A phenylalanine near the start of the chain, flanked by leucines and valines from two helices, marks the binding site on the target, a DUF7344 domain-containing protein from Halobacteria. The binder is a 68-residue miniprotein. All structures and outcomes here are computed, and none has experimental confirmation.

Target sequence: MCELQSVFRALADTRRRAALSCLQKHQTVFLPDLAEHVAEQERGTDVTTISEEWVRDVYFSLYHKHVPRLEEANLVQYEQSDDVVVKTDRVGEALMEVREAVDSLRQTS

Starting binder: MTVKELKKHFPEAIKFYRENGMSEEEIEKLLDRVAKEALKNEKKGYDPIKFSEGLFEYLIQEYELENQ

Folding the sequences together gives this model.
């Protein structure tokens, strides 16, 4: 199976891309903190103005759906004992490859 | 990889774009760009059919998210 194909599938979600963007900056993030960063990006405001319910919903979607999908694509590793998400060395290259392919398709002459 | 090969292998992607208002000319241009990108990435070792499959899945999901 082509590895890049798996990455395209993993990145076909705005919340998963927001999570990886955070991990590019921080490399290792507690999952509750990752949820706060993602919520801030989605709402375009500081987490102190975002409802606790929204952040909790983000956290559970990351835990049950998005982190497992990123782990399957070998983009993150989840350490359940500390509730920590760690980016792999592959993330930077994979994001660049996807961005280049998509940007190439969107450039019109 | 060619536009003709993409049409053969990915009729469901073409159907999606047609149903969402792309003209046949616009679809042809999109397929040409996908074929070129698949060839570029074949040089990196990626199978052009599997590459195109993943790229169409990504693009279709992006379209659906933008139109919600």
């Amino acid at each position: 199976m082509c590895e890049l194909q798996s990455v395209f599938r993993a990145l076909a979600d705005t919340r998963r891309r927001a999570a990886l963007s955070c991990l590019q900056k921080h490399q290792t993030v507690f999952l509750p903190d990752l949820a706060e960063h993602v919520a801030e990006q989605e709402r375009g405001t500081d987490v102190t103005t975002i409802s606790e319910e929204w952040v909790r919903d983000v956290y559970f979607s990351l835990y049950h759906k998005h982190v497992p999908r990123l782990e399957e694509a070998n983009l993150v590793q989840y350490e359940q004992s500390d509730d920590v998400v760690v980016k792999t060395d592959r993330v930077g290259e994979a994001l660049m490859e996807v961005r280049e392919a998509v940007d190439s398709l969107r450039q019109t002459s | 990889m060619t536009v003709k090969e993409l049409k053969k292998h990915f009729p469901e992607a073409i159907k999606f774009y047609r149903e969402n208002g792309m003209s046949e000319e616009e679809i042809e241009k999109l397929l040409d760009r996908v074929a070129k990108e698949a060839l570029k990435n074949e040089k990196k070792g990626y199978d052009p059919i599997k590459f195109s499959e993943g790229l169409f899945e990504y693009l279709i999901q992006e379209y659906e998210l933008e139109n919600q």

Round 1 makes the binder edits E53→G and L55→I in helix 4, where E53 hydrogen-bonds to target Q5 and L55 rests against target F8 and L105. Once they are made, the predicted interaction is severely undermined. The variant cannot be reliably placed on the target. Glycine and β-branched isoleucine may each unsettle the helix.

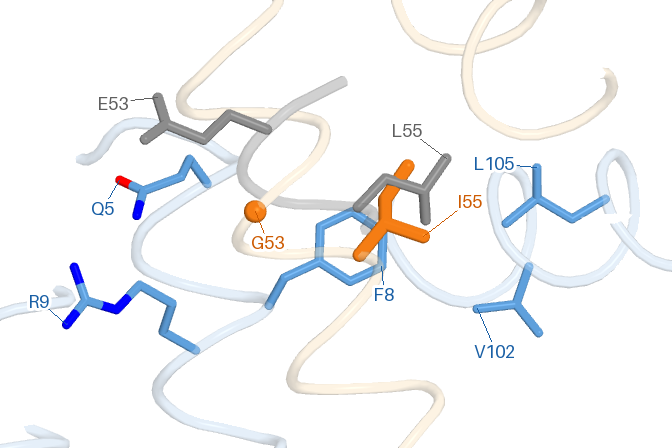
E53→G and L55→I near target Q5, F8 and L105, with old side chains gray, new ones orange and target residues blue. In every panel, a dashed line is a polar contact in that particular model; only those that persist from model to model count as bonds in the text.

Round 2 combines Y46→E and Q61→V. Loop residue Y46 touches target L4 and hydrogen-bonds to target E97, while Q61 in helix 4 meets target A12. The prediction places the pair above the starting design, and both edits are kept. E46 contacts target C2 and L4 and hydrogen-bonds to the target backbone at E3 and L4, and V61 spans target A12, D13 and R17. Either set of contacts could explain the gain.

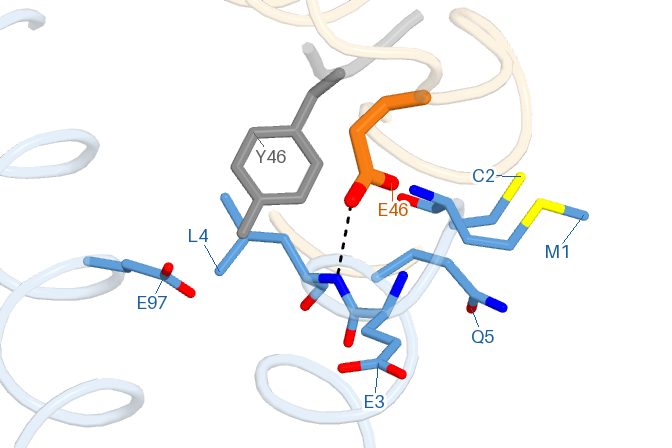
Y46→E beside target C2, E3, L4 and E97.

Round 3 introduces G54→A and E64→K in helix 4. G54 only grazes target Q5, F8 and R9, and E64 has no lasting contact. The variant is predicted to be the stronger binder and becomes the best design so far. A54 settles against target Q5 and R9, while K64 stays uninvolved. The added methyl plausibly fills a gap and steadies the helix, although the charge reversal may also contribute.

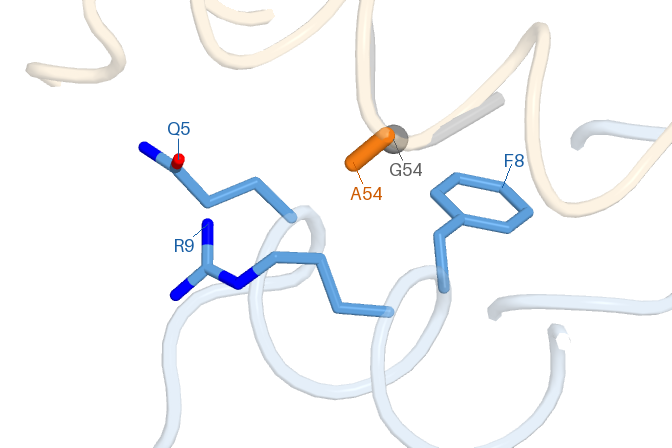
G54→A facing target Q5, F8 and R9.

Round 4 pairs L55→I with E62→Q in helix 4. L55 lies against target F8 and L105, and E62 forms salt bridges with target R17 and R106. With these edits, the modelled interaction is greatly weakened. I55 keeps both partners, but Q62 offers only a hydrogen bond to target R17. Lost charge pairing may be responsible, as may the isoleucine shared with round 1.

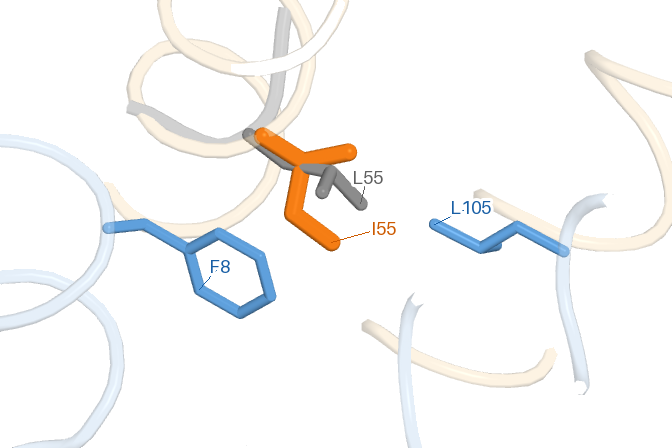
L55→I next to target F8 and L105.

Round 5 tests L59→V, at a helix 4 position that contacts target L105. Its computed binding falls below that of the best design so far. Valine scarcely reaches that target residue, suggesting that leucine's extra length is useful.

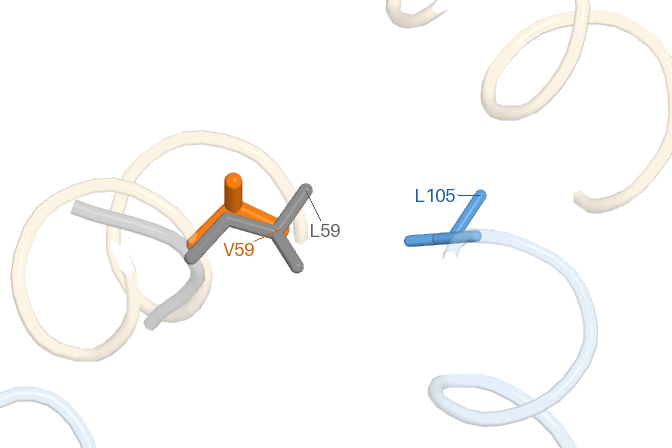
L59→V opposite target L105.

Round 6 makes N41→Q in helix 3, where the asparagine just brushes target L4. This variant is expected to bind more strongly and is carried forward. Q41 touches the target just as lightly, so the contacts do not explain the gain.

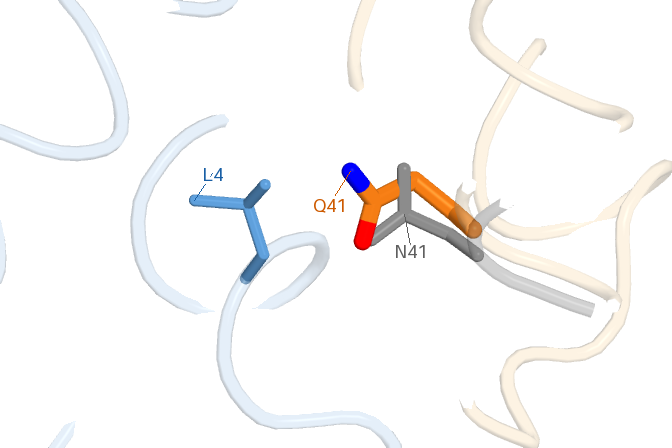
N41→Q near target L4.

Round 7 applies E57→Y and Y58→W in helix 4. E57 forms a salt bridge with target R9, and Y58 nestles among target F8, L11, V98 and V102. After these edits, the predicted interaction is far weaker. No dependable arrangement emerges. Tryptophan may overfill the hydrophobic patch, and tyrosine cannot replace the charge of E57.

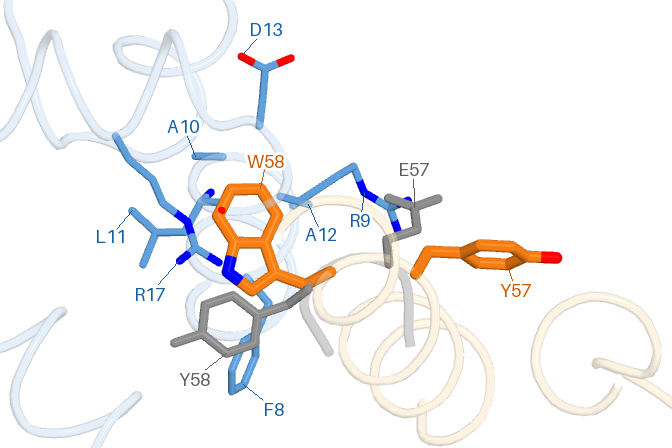
E57→Y and Y58→W overlaid on the earlier design's pose, near target F8, R9 and L11.

Round 8 joins E37→Q in helix 3 to F51→R in helix 4. E37 touches target A101, and F51 covers target L4, Q5 and F8. The calculation puts the pair far below the best design so far. Q37 hydrogen-bonds to target S104 and the A101 backbone, while R51 has only a backbone hydrogen bond to target Q5. The salt bridges to target R9 also disappear. Replacing a ring with a charge beside nonpolar residues is a likely cost.

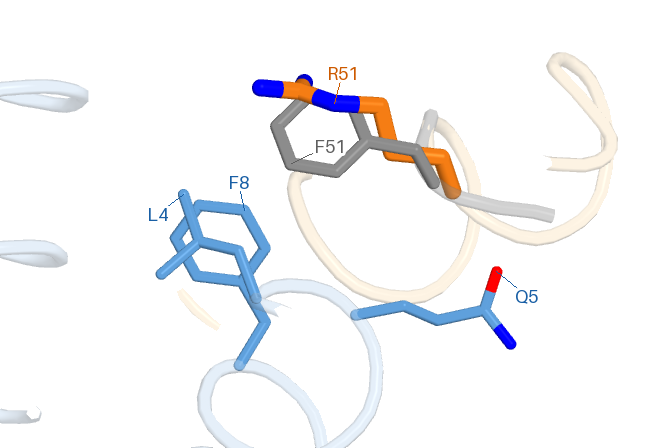
F51→R beside target L4, Q5 and F8.

Round 9 makes A54→E and V61→S, where A54 abuts target Q5 and R9 and V61 contacts target A12. The variant is predicted to be a much weaker binder. Its position on the target is uncertain. Glutamate may crowd a space that suits alanine, and serine offers less nonpolar surface than valine.

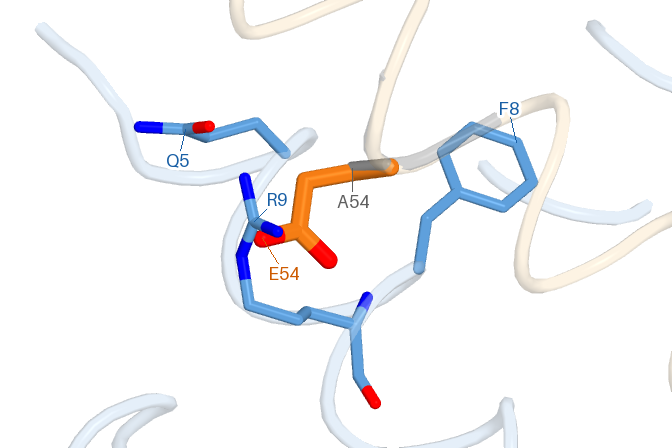
A54→E overlaid on the earlier design's pose, with target Q5, F8 and R9.

Round 10 introduces E46→F and L55→F. E46 touches target C2 and bonds to the adjacent backbone, and L55 meets target F8 and L105. Once both are made, the modelled interaction is undermined. F55 additionally reaches target A101, but F46 merely skims target M1 and E3. Lost loop contacts or extra bulk at binder position 55 may outweigh the added packing.

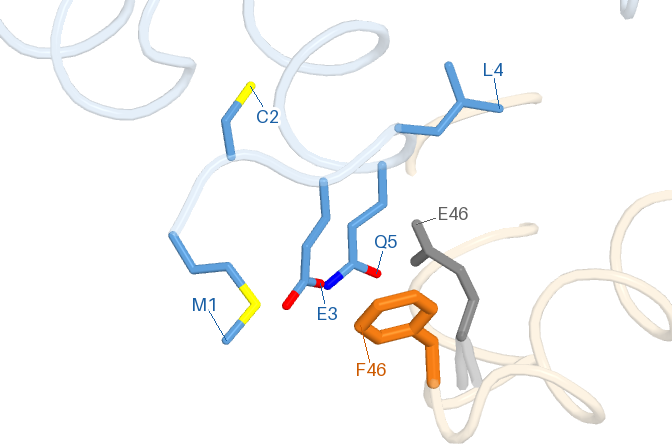
E46→F near target M1, C2, E3 and L4.

Round 11 combines K50→S and Y58→E. K50 in helix 4 lightly touches target Q5 and R9, while Y58 occupies the patch around target F8. Predicted binding lies far below that of the best design so far. The complex has no trustworthy geometry, probably because a carboxylate is costly to bury among nonpolar side chains, though the edits are not separated.

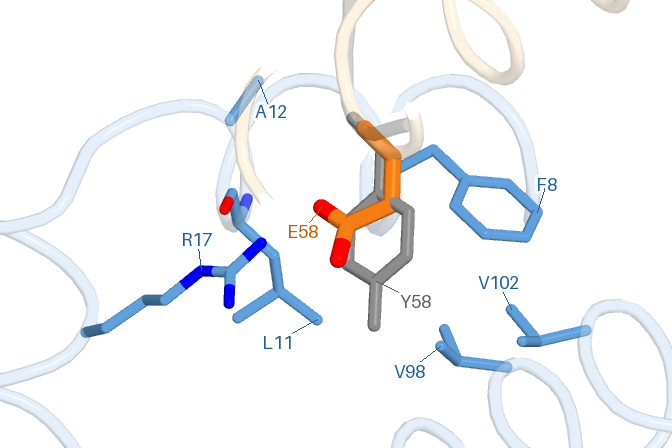
Y58→E overlaid on the earlier design's pose, among target F8, L11, V98 and V102.

Round 12 pairs R33→S with Y58→D. R33 in helix 3 leans on target L105 and hydrogen-bonds to the target backbone at L105 and Q107, and Y58 fills the hydrophobic patch. This variant is computed to bind far more weakly. It too cannot be placed reliably, consistent with the patch disfavoring an acid, although serine may contribute.

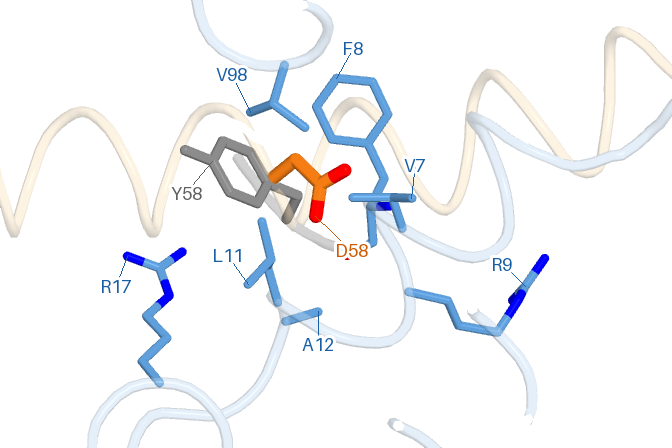
Y58→D overlaid on the earlier design's pose, near target F8, L11 and V98.

Round 13 makes K29→E, at a helix 3 position without persistent target contact. The predicted interaction is roughly preserved, and the edit is not retained. E29 also stays clear of the target, which presumably makes its charge unimportant.

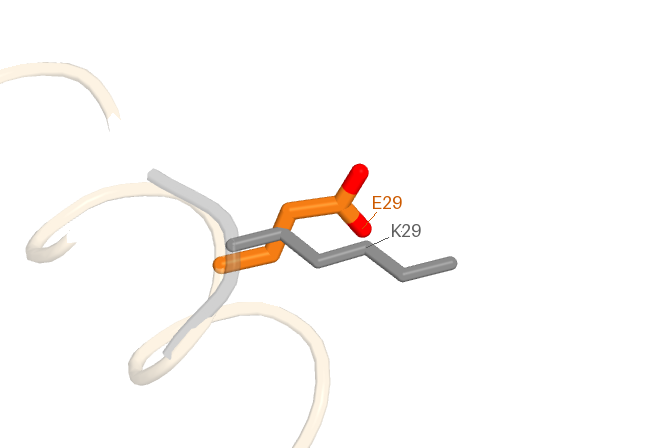
K29→E, with no target residue close enough to show.

Round 14 tests R33→M, replacing the arginine that bonds to the target backbone at L105 and Q107. The prediction ranks it far below the best design so far. M33 still touches target L105 but makes no hydrogen bonds, and binder E53 loses its salt bridge to target R9. Methionine may fit poorly because it retains bulk without compensating polar contacts.

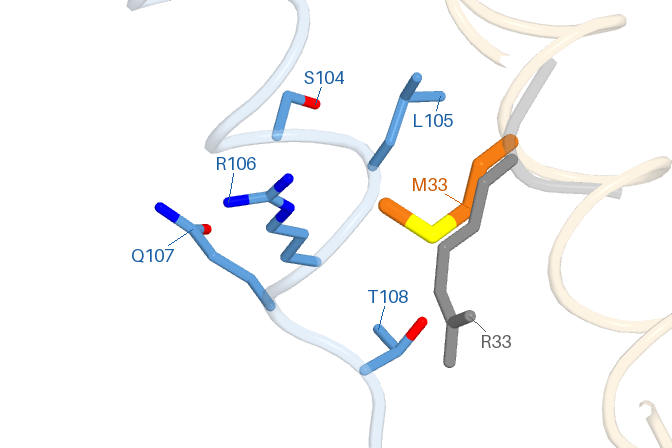
R33→M beside target L105 and Q107.

Round 15 applies E53→D and Y58→F, where E53 pairs with target R9 and Y58 contacts target F8, L11, V98 and V102. The variant is predicted to bind about equally well, and the best design so far stands. Both new residues keep these partners, suggesting that the tyrosine hydroxyl is dispensable and a shorter acid suffices.

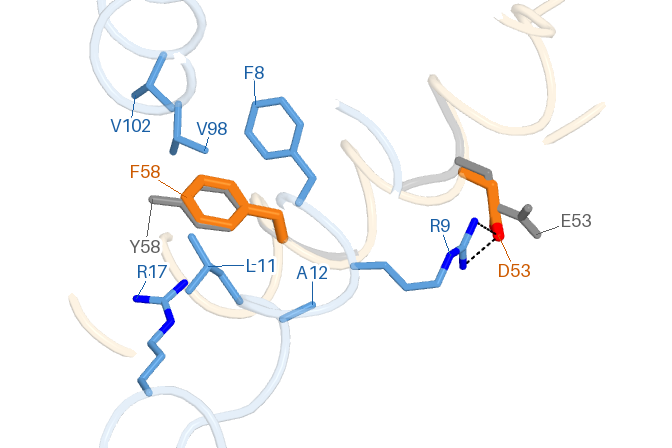
E53→D and Y58→F with target F8, R9, L11, V98 and V102.

Round 16 combines R33→A and E46→K. Both old residues hydrogen-bond to the target backbone, R33 at L105 and Q107 and E46 at E3 and L4. Once the edits are made, the predicted interaction is strengthened, and both are kept. Those bonds vanish, but A33 fits against target L105, T108 and S109, and K46 still touches target C2. Binder K36 now reaches target T108, and binder E37 hydrogen-bonds to target S104. Alanine may let helix 3 sit closer, although its effect cannot be separated from that of lysine.

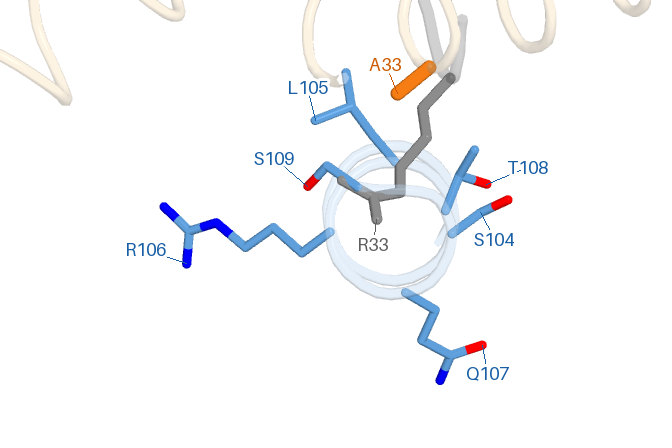
R33→A beside target L105, T108 and S109.

The round 16 design is the best overall and is predicted to bind far better than the start. Its net edits are R33→A, N41→Q, Y46→K, G54→A, Q61→V and E64→K.

Final binder: MTVKELKKHFPEAIKFYRENGMSEEEIEKLLDAVAKEALKQEKKGKDPIKFSEALFEYLIVEYKLENQ

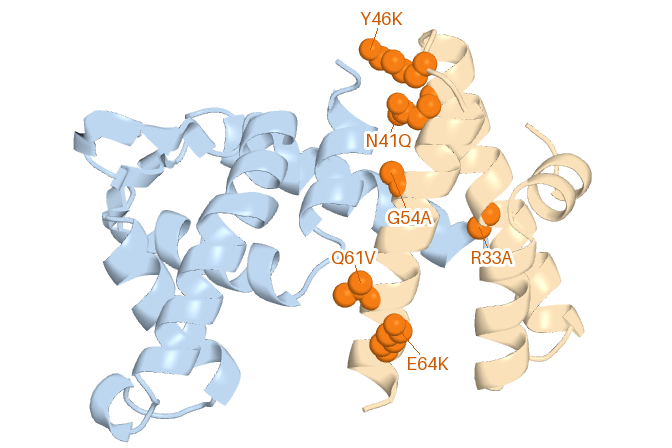
The final complex, with the target pale blue, the binder pale orange and side chains that differ from the start as orange spheres.

The predictions favor a nonpolar face on binder helix 4 over target F8 and its neighbors: phenylalanine at 51, leucine at 55 and 59, and tyrosine or phenylalanine at 58, with compact A54 and V61 alongside. Acids suit the rim, where binder E62 and E66 pair with target R17 and R106. On helix 3, alanine at 33 (seen only with K46) and polar E37 and K40 suit the target stretch from S104 to S109. The clearest things to avoid are methionine at binder position 33 and valine at 59. Paired edits also argue, less directly, against charges at 51, 54 or 58, tryptophan at 58, isoleucine or phenylalanine at 55, and removal of the acids facing the target's arginines.